Side-chain changes in a minibinder against a DUF488 protein

The target was a DUF488 domain-containing protein from Anaeromyxobacter.

Target sequence: MERARLFTVGYEGRTQAQLVLRLREAGVTRVLDVRASARSPRPGFSKAPLGRALAAEGFEYRHLPEAGNPFREEAARDLPGALARYREHLAARPEILTAVLEAAAGARTALLCAEANPRRCHRSVLAERLSEASPGLSVVHL

Starting minibinder: QIYPVYIKLSNGKEIYLLVELFDKNGEPFMGVYPLFDWRKMTDEELDEYDEIMMEIQEELEEEYERRRRQ

Predicted complex (target, then binder):
């Protein structure tokens, strides 16, 4: 049985070129930026330059700040607590899951955020909830 | 190796940071350690910073490749 796939990816520890290569190896054509704030001190990873670089390489790029983690600053002190609050946040706002699924529809899609380790990132919680809401969906962390 | 970098934006804002050009395997990698509060920068300031940093990265990579060939 073939299952729909959703990918996630973090840019820490990668150059733009390494990120693009990883996305291409997975056959991804759409990147959904799920950072609450699409800003970074790393060159090439704030919204505008990242979007331009991905578009130049043939990817669709879209920022979905509503899928971001409003507790991200708290995560520095209490990561398990911040992730638990993010889980509650998603439960209270089912429209977020709908928005992500609609934005991902029709293309092989990767959810992008900063953290290299998905277990330290809200994207793992988001992916878990998306899988629960869409039973035919499998998630691959790149 | 970690290198200090100083940037002065067109509006006069001064930016200091540390940069790590290569990972432990010697492959190009641009790690940045800001000595400024980048979260308080406007989008325009951050875009200007990004352009300058990309230029610096290209120059350093070119110098690295030149020295390796010698």
């Amino acid at each position: 049985m073939e299952r729909a796939r959703l990918f996630t990816v973090g840019y820490e520890g990668r150059t733009q070129a390494q990120l693009v290569l990883r996305l291409r190896e997975a056959g991804v054509t759409r990147v959904l930026d799920v950072r609450a704030s699409a800003r970074s001190p790393r060159p090439g990873f704030s919204k505008a330059p990242l979007g331009r670089a991905l578009a130049a390489e043939g990817f669709e790029y879209r920022h979905l700040p509503e899928a971001g983690n409003p507790f991200r600053e708290e995560a520095a002190r209490d990561l398990p607590g911040a992730l638990a609050r993010y889980r509650e946040h998603l439960a209270a706002r089912p429209e977020i899951l709908t928005a992500v699924l609609e934005a991902a529809a029709g293309a092989r899609t990767a959810l992008l955020c900063a953290e290299a380790n998905p277990r330290r990132c809200h994207r793992s919680v988001l992916a878990e909830r998306l899988s629960e809401a869409s039973p035919g969906l499998s998630v691959v962390h790149l | 190796q970690i290198y200090p970098v100083y940037i002065k934006l067109s509006n006069g804002k001064e930016i200091y940071l540390l940069v790590e050009l290569f990972d432990k395997n010697g492959e190009p990698f641009m790690g940045v350690y800001p000595l400024f509060d980048w979260r308080k920068m406007t989008d325009e300031e951050l875009d200007e910073y990004d352009e300058i940093m990309m230029e610096i990265q290209e120059e350093l990579e070119e110098e690295y490749e030149r020295r390796r060939r010698q």

All structures and binding outcomes here were predicted by a computer model of the interface, and none was measured.

The first mutant, L46W in the binder's helix, ranked lower than the starting design. Leucine had rested against target R39, and tryptophan reached target S40 and P41 as well. New salt bridges appeared, but binder W38 lost its backbone hydrogen bond to target R39 and its packing against target R39 and S40. The added ring may have competed with W38 for the same stretch of target loop.

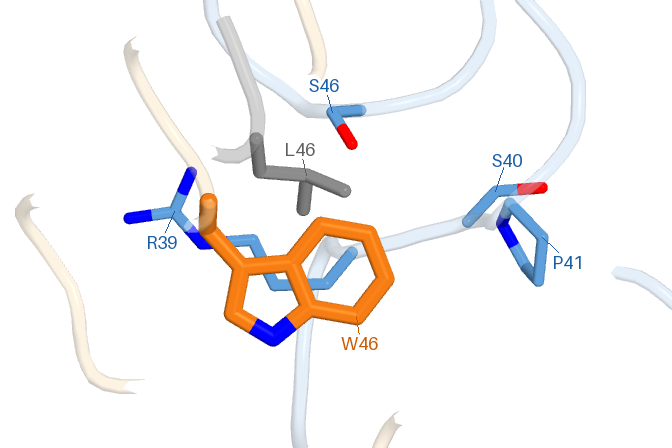
L46W beside target R39, S40, P41 and S46, with the old side chain in gray, the new one in orange and the target in blue. Dashes in these pictures mark polar contacts in a single prediction; the text follows the consensus of the predictions, so the two can differ.

The helix changes L46V and Y49H were together predicted to diminish binding. The shorter valine only grazed target R39 and S46. Histidine preserved tyrosine's hydrogen bond to the backbone of target P41 but not its packing against that proline, and binder W38 again lost its hold on target R39. The starting design remained the running best.

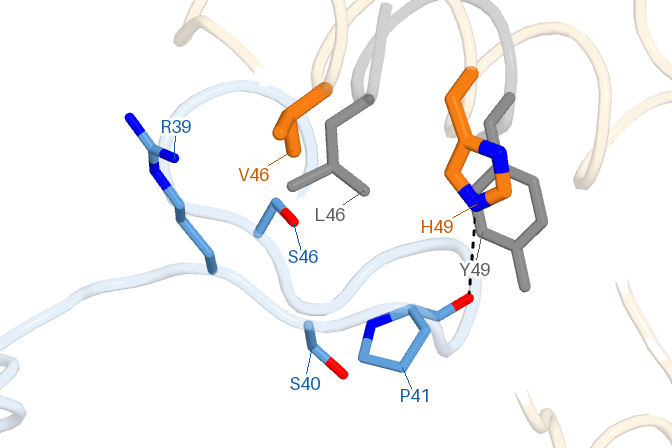
L46V and Y49H with target R39, S40, P41 and S46.

G31F, in the binder's third strand, and W38V, in the following loop, were jointly favored by the calculation, and this mutant became the running best. Position 31 made no lasting target contact before or after. Valine gave up tryptophan's contact with target S40 but kept the backbone hydrogen bond to target R39 and the packing against R39 and P41. Elsewhere, binder F29 gained contact with target R14 and R42, binder R39 paired with target E73, and binder M30 lost its backbone hydrogen bond to target R42. Better seating of F29 may have helped, but neither change could be credited alone.

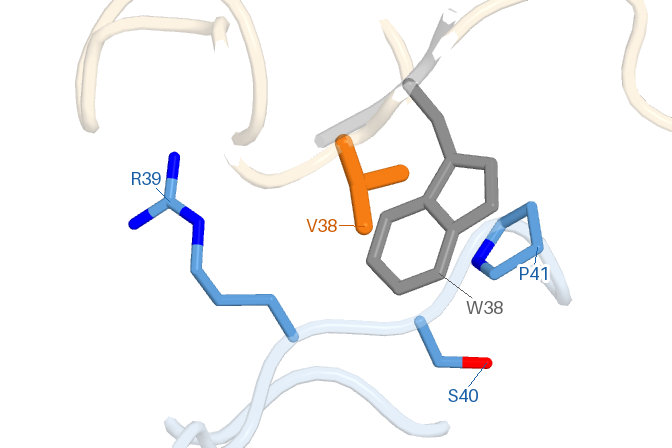
W38V with target R39, S40 and P41.

Combining P34E in the third strand with Q57W in the helix gave a mutant that ranked far lower than the running best. Glutamate still lay against target P41, as proline had, but binder V32 lost its contact there. Glutamine had only brushed target P43, and tryptophan found no steady partner. These modest differences did not explain so large a fall.

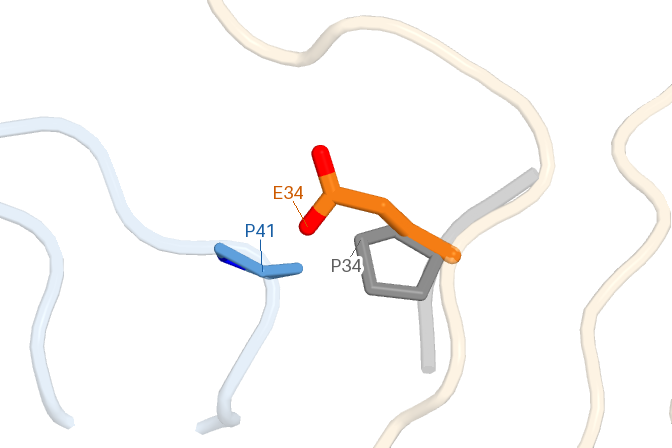
P34E beside target P41.

R39E, in the binder's loop, was predicted to boost binding and was carried forward with G31F and W38V. The arginine had leaned on target E73 and formed a salt bridge with it, whereas glutamate hydrogen-bonded to target S37. A negative charge may have suited a neighborhood containing target R39 and R72, which would explain why losing a salt bridge could still bring a net gain.

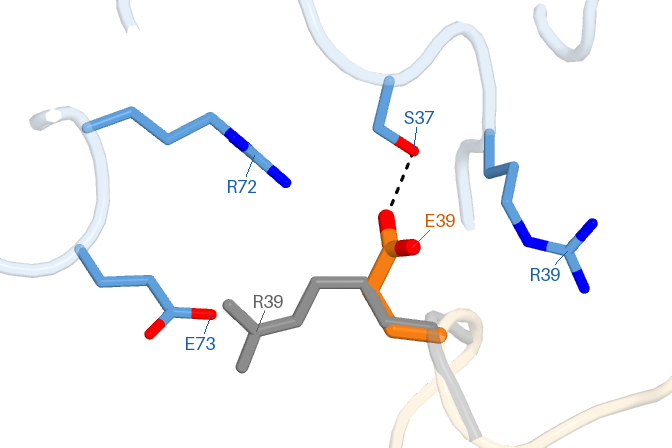
Binder change R39E with target S37, R39, R72 and E73.

The calculation strongly disfavored F29K with M30V, adjacent changes in the third strand. Phenylalanine had covered target G13, R14, T15 and R42, while lysine scarcely reached G13. Valine exchanged methionine's contact with target P43 for packing against target R14, T15 and R42, plus backbone hydrogen bonds to G13 and R42. Binder K24 lost its hydrogen bond to target G13. The strand appeared to have shifted, and its new contacts evidently did not make up for the old ones.

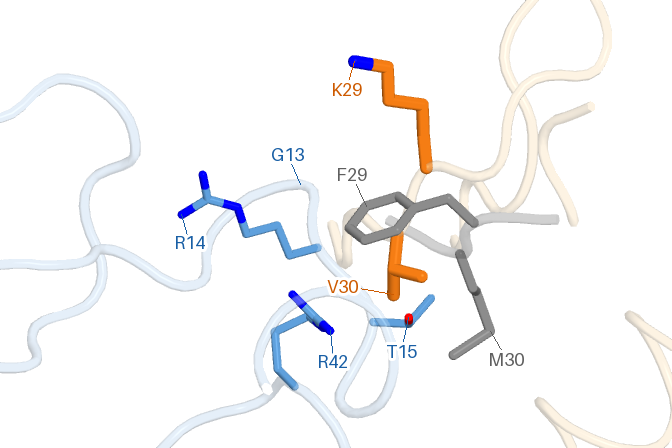
F29K and M30V with target G13, R14, T15 and R42, the old binder overlaid on the new pose.

With L46M in the helix, the design ranked lower. Leucine in the running best touched both target R39 and S46, but methionine kept only R39, although binder Q57 settled against target P43. Since both side chains were hydrophobic and similar in size, leucine's branched shape was probably what fitted here.

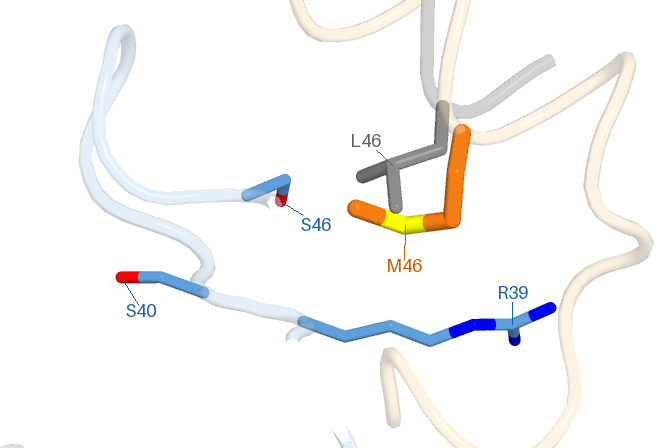
L46M with target R39, S40 and S46.

K8Q and K13L, in the first and second strands, left predicted binding about the same and were not kept. Neither position had a steady contact with the target before or after, so removing these positive charges presumably mattered little to the interface.

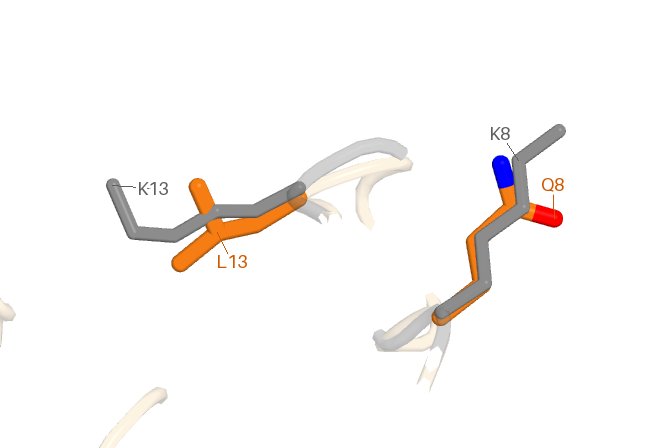
K8Q and K13L, with no target residue near enough to be drawn.

A mutant carrying the helix changes D43N and Y49N was predicted to diminish binding sharply. D43 had formed a salt bridge with target R39, and Y49 had lain against target P41 while hydrogen-bonding to its backbone. The mutant could not be placed reliably on the target, so its contacts were unknown. Asparagine offered neither aspartate's charge nor tyrosine's ring and reach, and either loss could have been responsible.

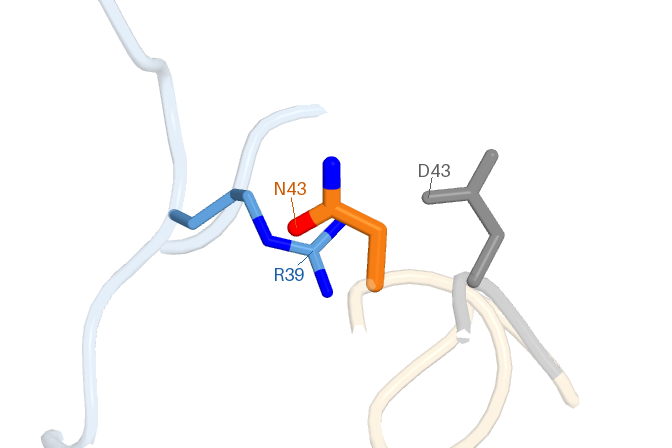
D43N beside target R39, the mutant overlaid on the earlier design's pose.

M30V in the third strand, paired with V38W in the loop, ranked far lower. Valine lost methionine's packing against target P43 and only skimmed target R42, from which binder V32 also came away. The restored tryptophan kept the contacts of V38 and regained target S40. The visible losses thus lay along the strand and suggested M30V as the cause, though the pairing left this unproven.

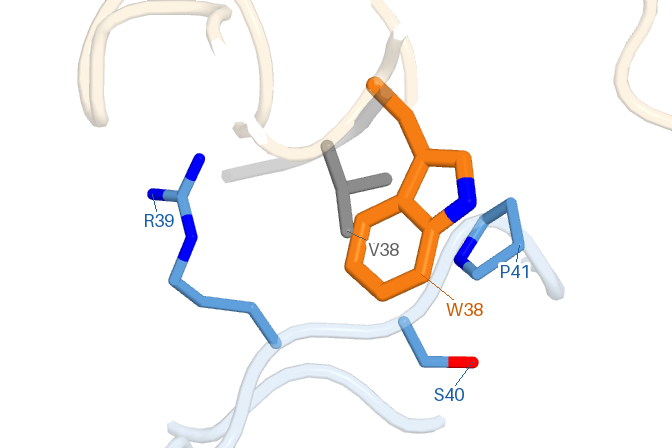
V38W with target R39, S40 and P41.

The combination of V32L in the third strand and M54R in the helix was heavily disfavored. Leucine met target P41 and R42, as valine had. M54, however, had packed against target P43, and arginine abandoned that contact and brought its positive charge near target R52. The bond from binder K24 to target G13 also disappeared. Charge repulsion and lost hydrophobic contact were plausible causes, although V32L could have contributed.

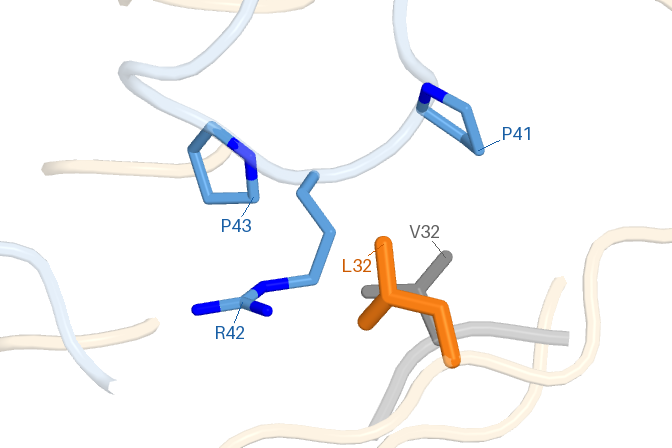
V32L with target P41, R42 and P43.

F29K on its own was predicted to diminish binding. The ring's broad contact with target G13, R14, T15 and R42 shrank to a glancing touch on G13. Binder M30 moved from target P43 to T15, and binder K24 lost its bond to target G13. The penalty was smaller than that of F29K with M30V, implying that the valine had added harm in that pair.

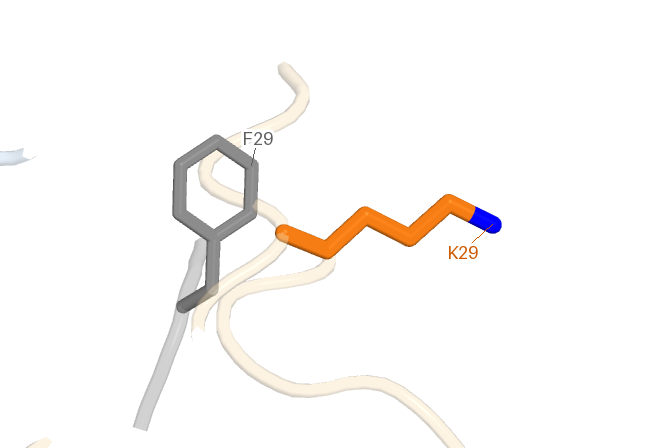
F29K with the old binder overlaid on the new pose and no target residue near enough to be drawn.

Changing the helix by M54I and Q57E sent the design far lower in the ranking. Isoleucine barely reached target P43, where methionine had packed, while glutamate improved on glutamine's faint contact with P43 and formed a salt bridge with target R42. The third strand gained backbone hydrogen bonds, but binder F29 slipped off target R14 and T15, and binder K24 released target G13. The added polar contacts apparently could not offset these losses.

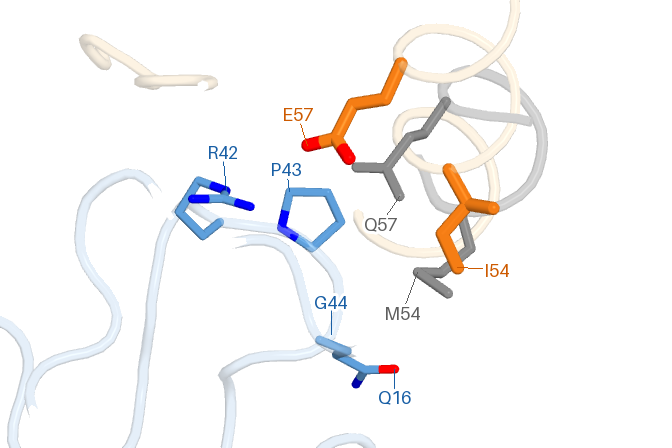
M54I and Q57E with target Q16, R42, P43 and G44.

The loop change M41Y was strongly disfavored by the calculation. Both methionine and tyrosine made a backbone hydrogen bond to target R39, and the only contact lost was between binder L46 and target S46. The bulky ring may have disturbed the binder's own loop, but the contacts did not account for the size of the effect.

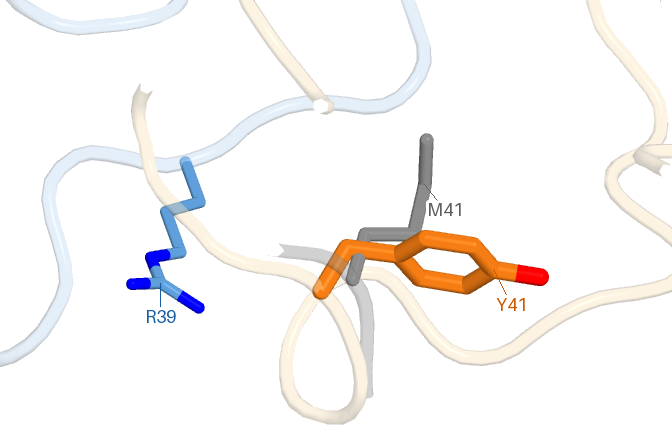
M41Y beside target R39.

F29M, in the third strand, ranked lower than the running best. Methionine retained contact with target G13, R14 and T15 but not R42. Binder K24 also lost its bond to target G13, and binder L46 its contact with target S46. A flexible chain seemed only a partial substitute for a flat ring able to lie against arginine.

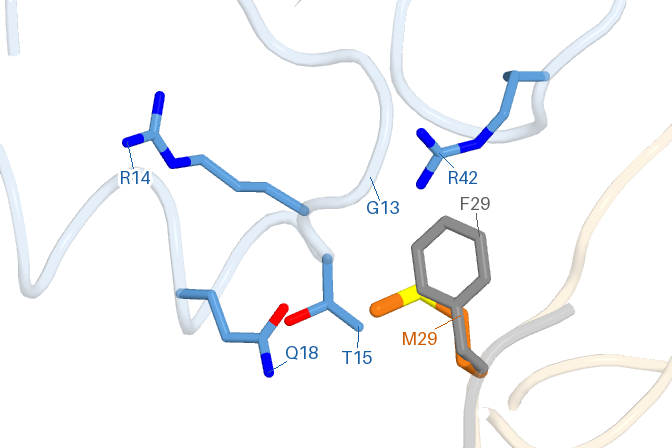
F29M with target G13, R14, T15, Q18 and R42.

Together, Y49I and D50L in the helix were predicted to diminish binding greatly. Y49 had packed against target P41, and D50 against target P43 and P49, and they had hydrogen-bonded to the target backbone at P41 and G44, respectively. No trustworthy bound arrangement emerged for the mutant. Neither new side chain could form a hydrogen bond, which suggested that this proline-rich loop needed polar partners as well as hydrophobic cover.

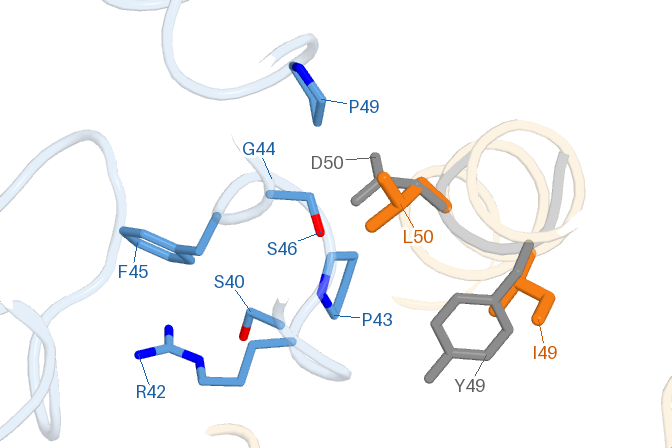
Y49I and D50L with target S40, R42, P43, G44, F45, S46 and P49, the mutant overlaid on the earlier design's pose.

The mutant with T42E in the loop and L46R in the helix ranked far lower. Binder T42 had only brushed target R39, whereas L46 had rested against target R39 and S46. The modelled complex was too uncertain to show new contacts. Arginine might have been repelled by target R39, but its effect could not be separated from that of T42E.

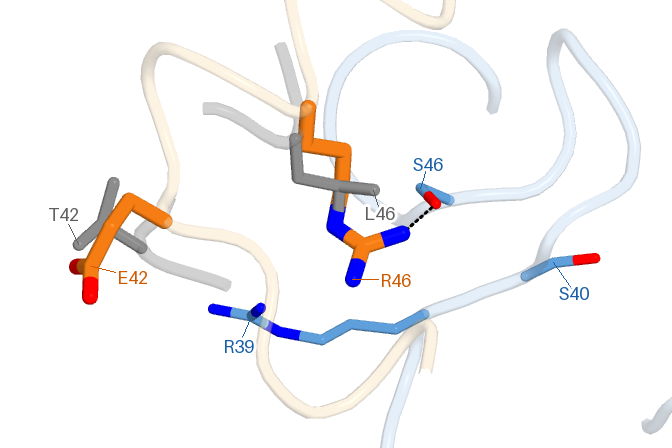
T42E and L46R with target R39, S40 and S46.

For F29L, in the third strand, the prediction was greatly diminished binding. Leucine held none of phenylalanine's contacts with target G13, R14, T15 and R42. Binder K24 and L46 lost their contacts with target G13 and S46, respectively, despite gains by binder M30 and F36. Because leucine fared worse than even lysine, hydrophobicity alone seemed insufficient here, and the ring's shape and reach probably mattered.

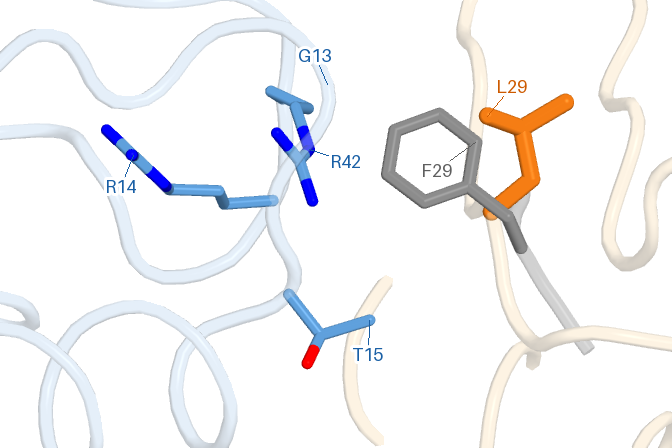
F29L with target G13, R14, T15 and R42.

Joining F29K in the strand to L46M in the helix produced a strongly disfavored mutant. Of phenylalanine's partners, lysine kept only target G13, and methionine kept target R39 but lost S46. Binder P28 and M30 gained backbone hydrogen bonds, while M30 left target P43 and binder K24 left target G13. Each change had been disfavored alone, and their costs appeared to accumulate.

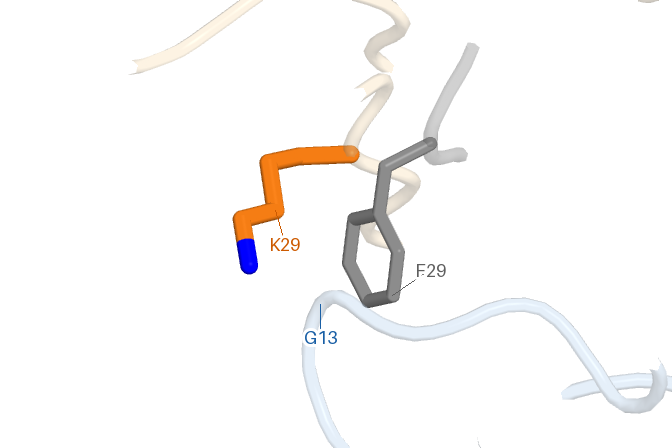
F29K beside target G13, the old binder overlaid on the new pose.

The best design overall carried G31F, W38V and R39E. It ranked far higher than the starting design, and its interface was predicted with confidence.

Final sequence: QIYPVYIKLSNGKEIYLLVELFDKNGEPFMFVYPLFDVEKMTDEELDEYDEIMMEIQEELEEEYERRRRQ

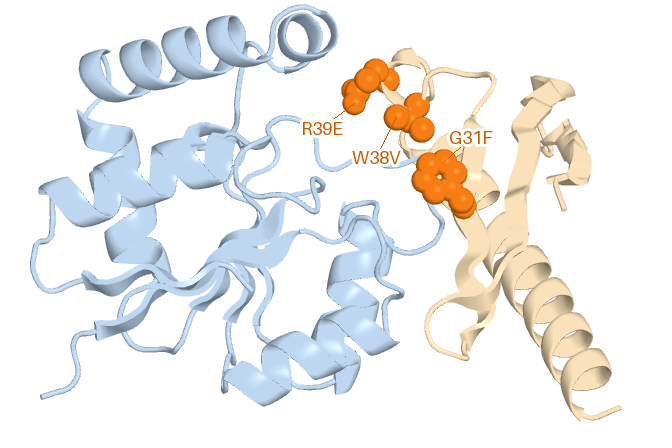
The whole final complex, with the target in pale blue, the binder in pale orange and the side chains from G31F, W38V and R39E as orange spheres.

The predictions favored a binder that covered the target loop from S37 to S46 and also reached target G13 to T15. On the binder's third strand, that meant phenylalanine at 29, preferred over lysine, methionine and leucine, with M30, V32 and P34 providing nonpolar contact along target P41 to P43. Binder K24 and E27 added hydrogen bonds to target G13 and Q18. In the binder's loop, the calculation preferred glutamate to arginine at 39, methionine to tyrosine at 41, and valine at 38 when it came with phenylalanine at 31.

In the binder's helix, the predictions favored leucine at 46, against target R39 and S46. Evidence from paired changes also supported keeping the negative charge of D43 beside target R39, the hydrogen bonds from Y49 and D50 to the target backbone, and M54 alongside M53 on target P43. The changes to avoid, by these predictions, were those that removed the ring at binder position 29, reshaped 46, put a bulky ring at 41, stripped the charge or hydrogen bonds from 43, 49 and 50, or brought positive charge near the target's arginines.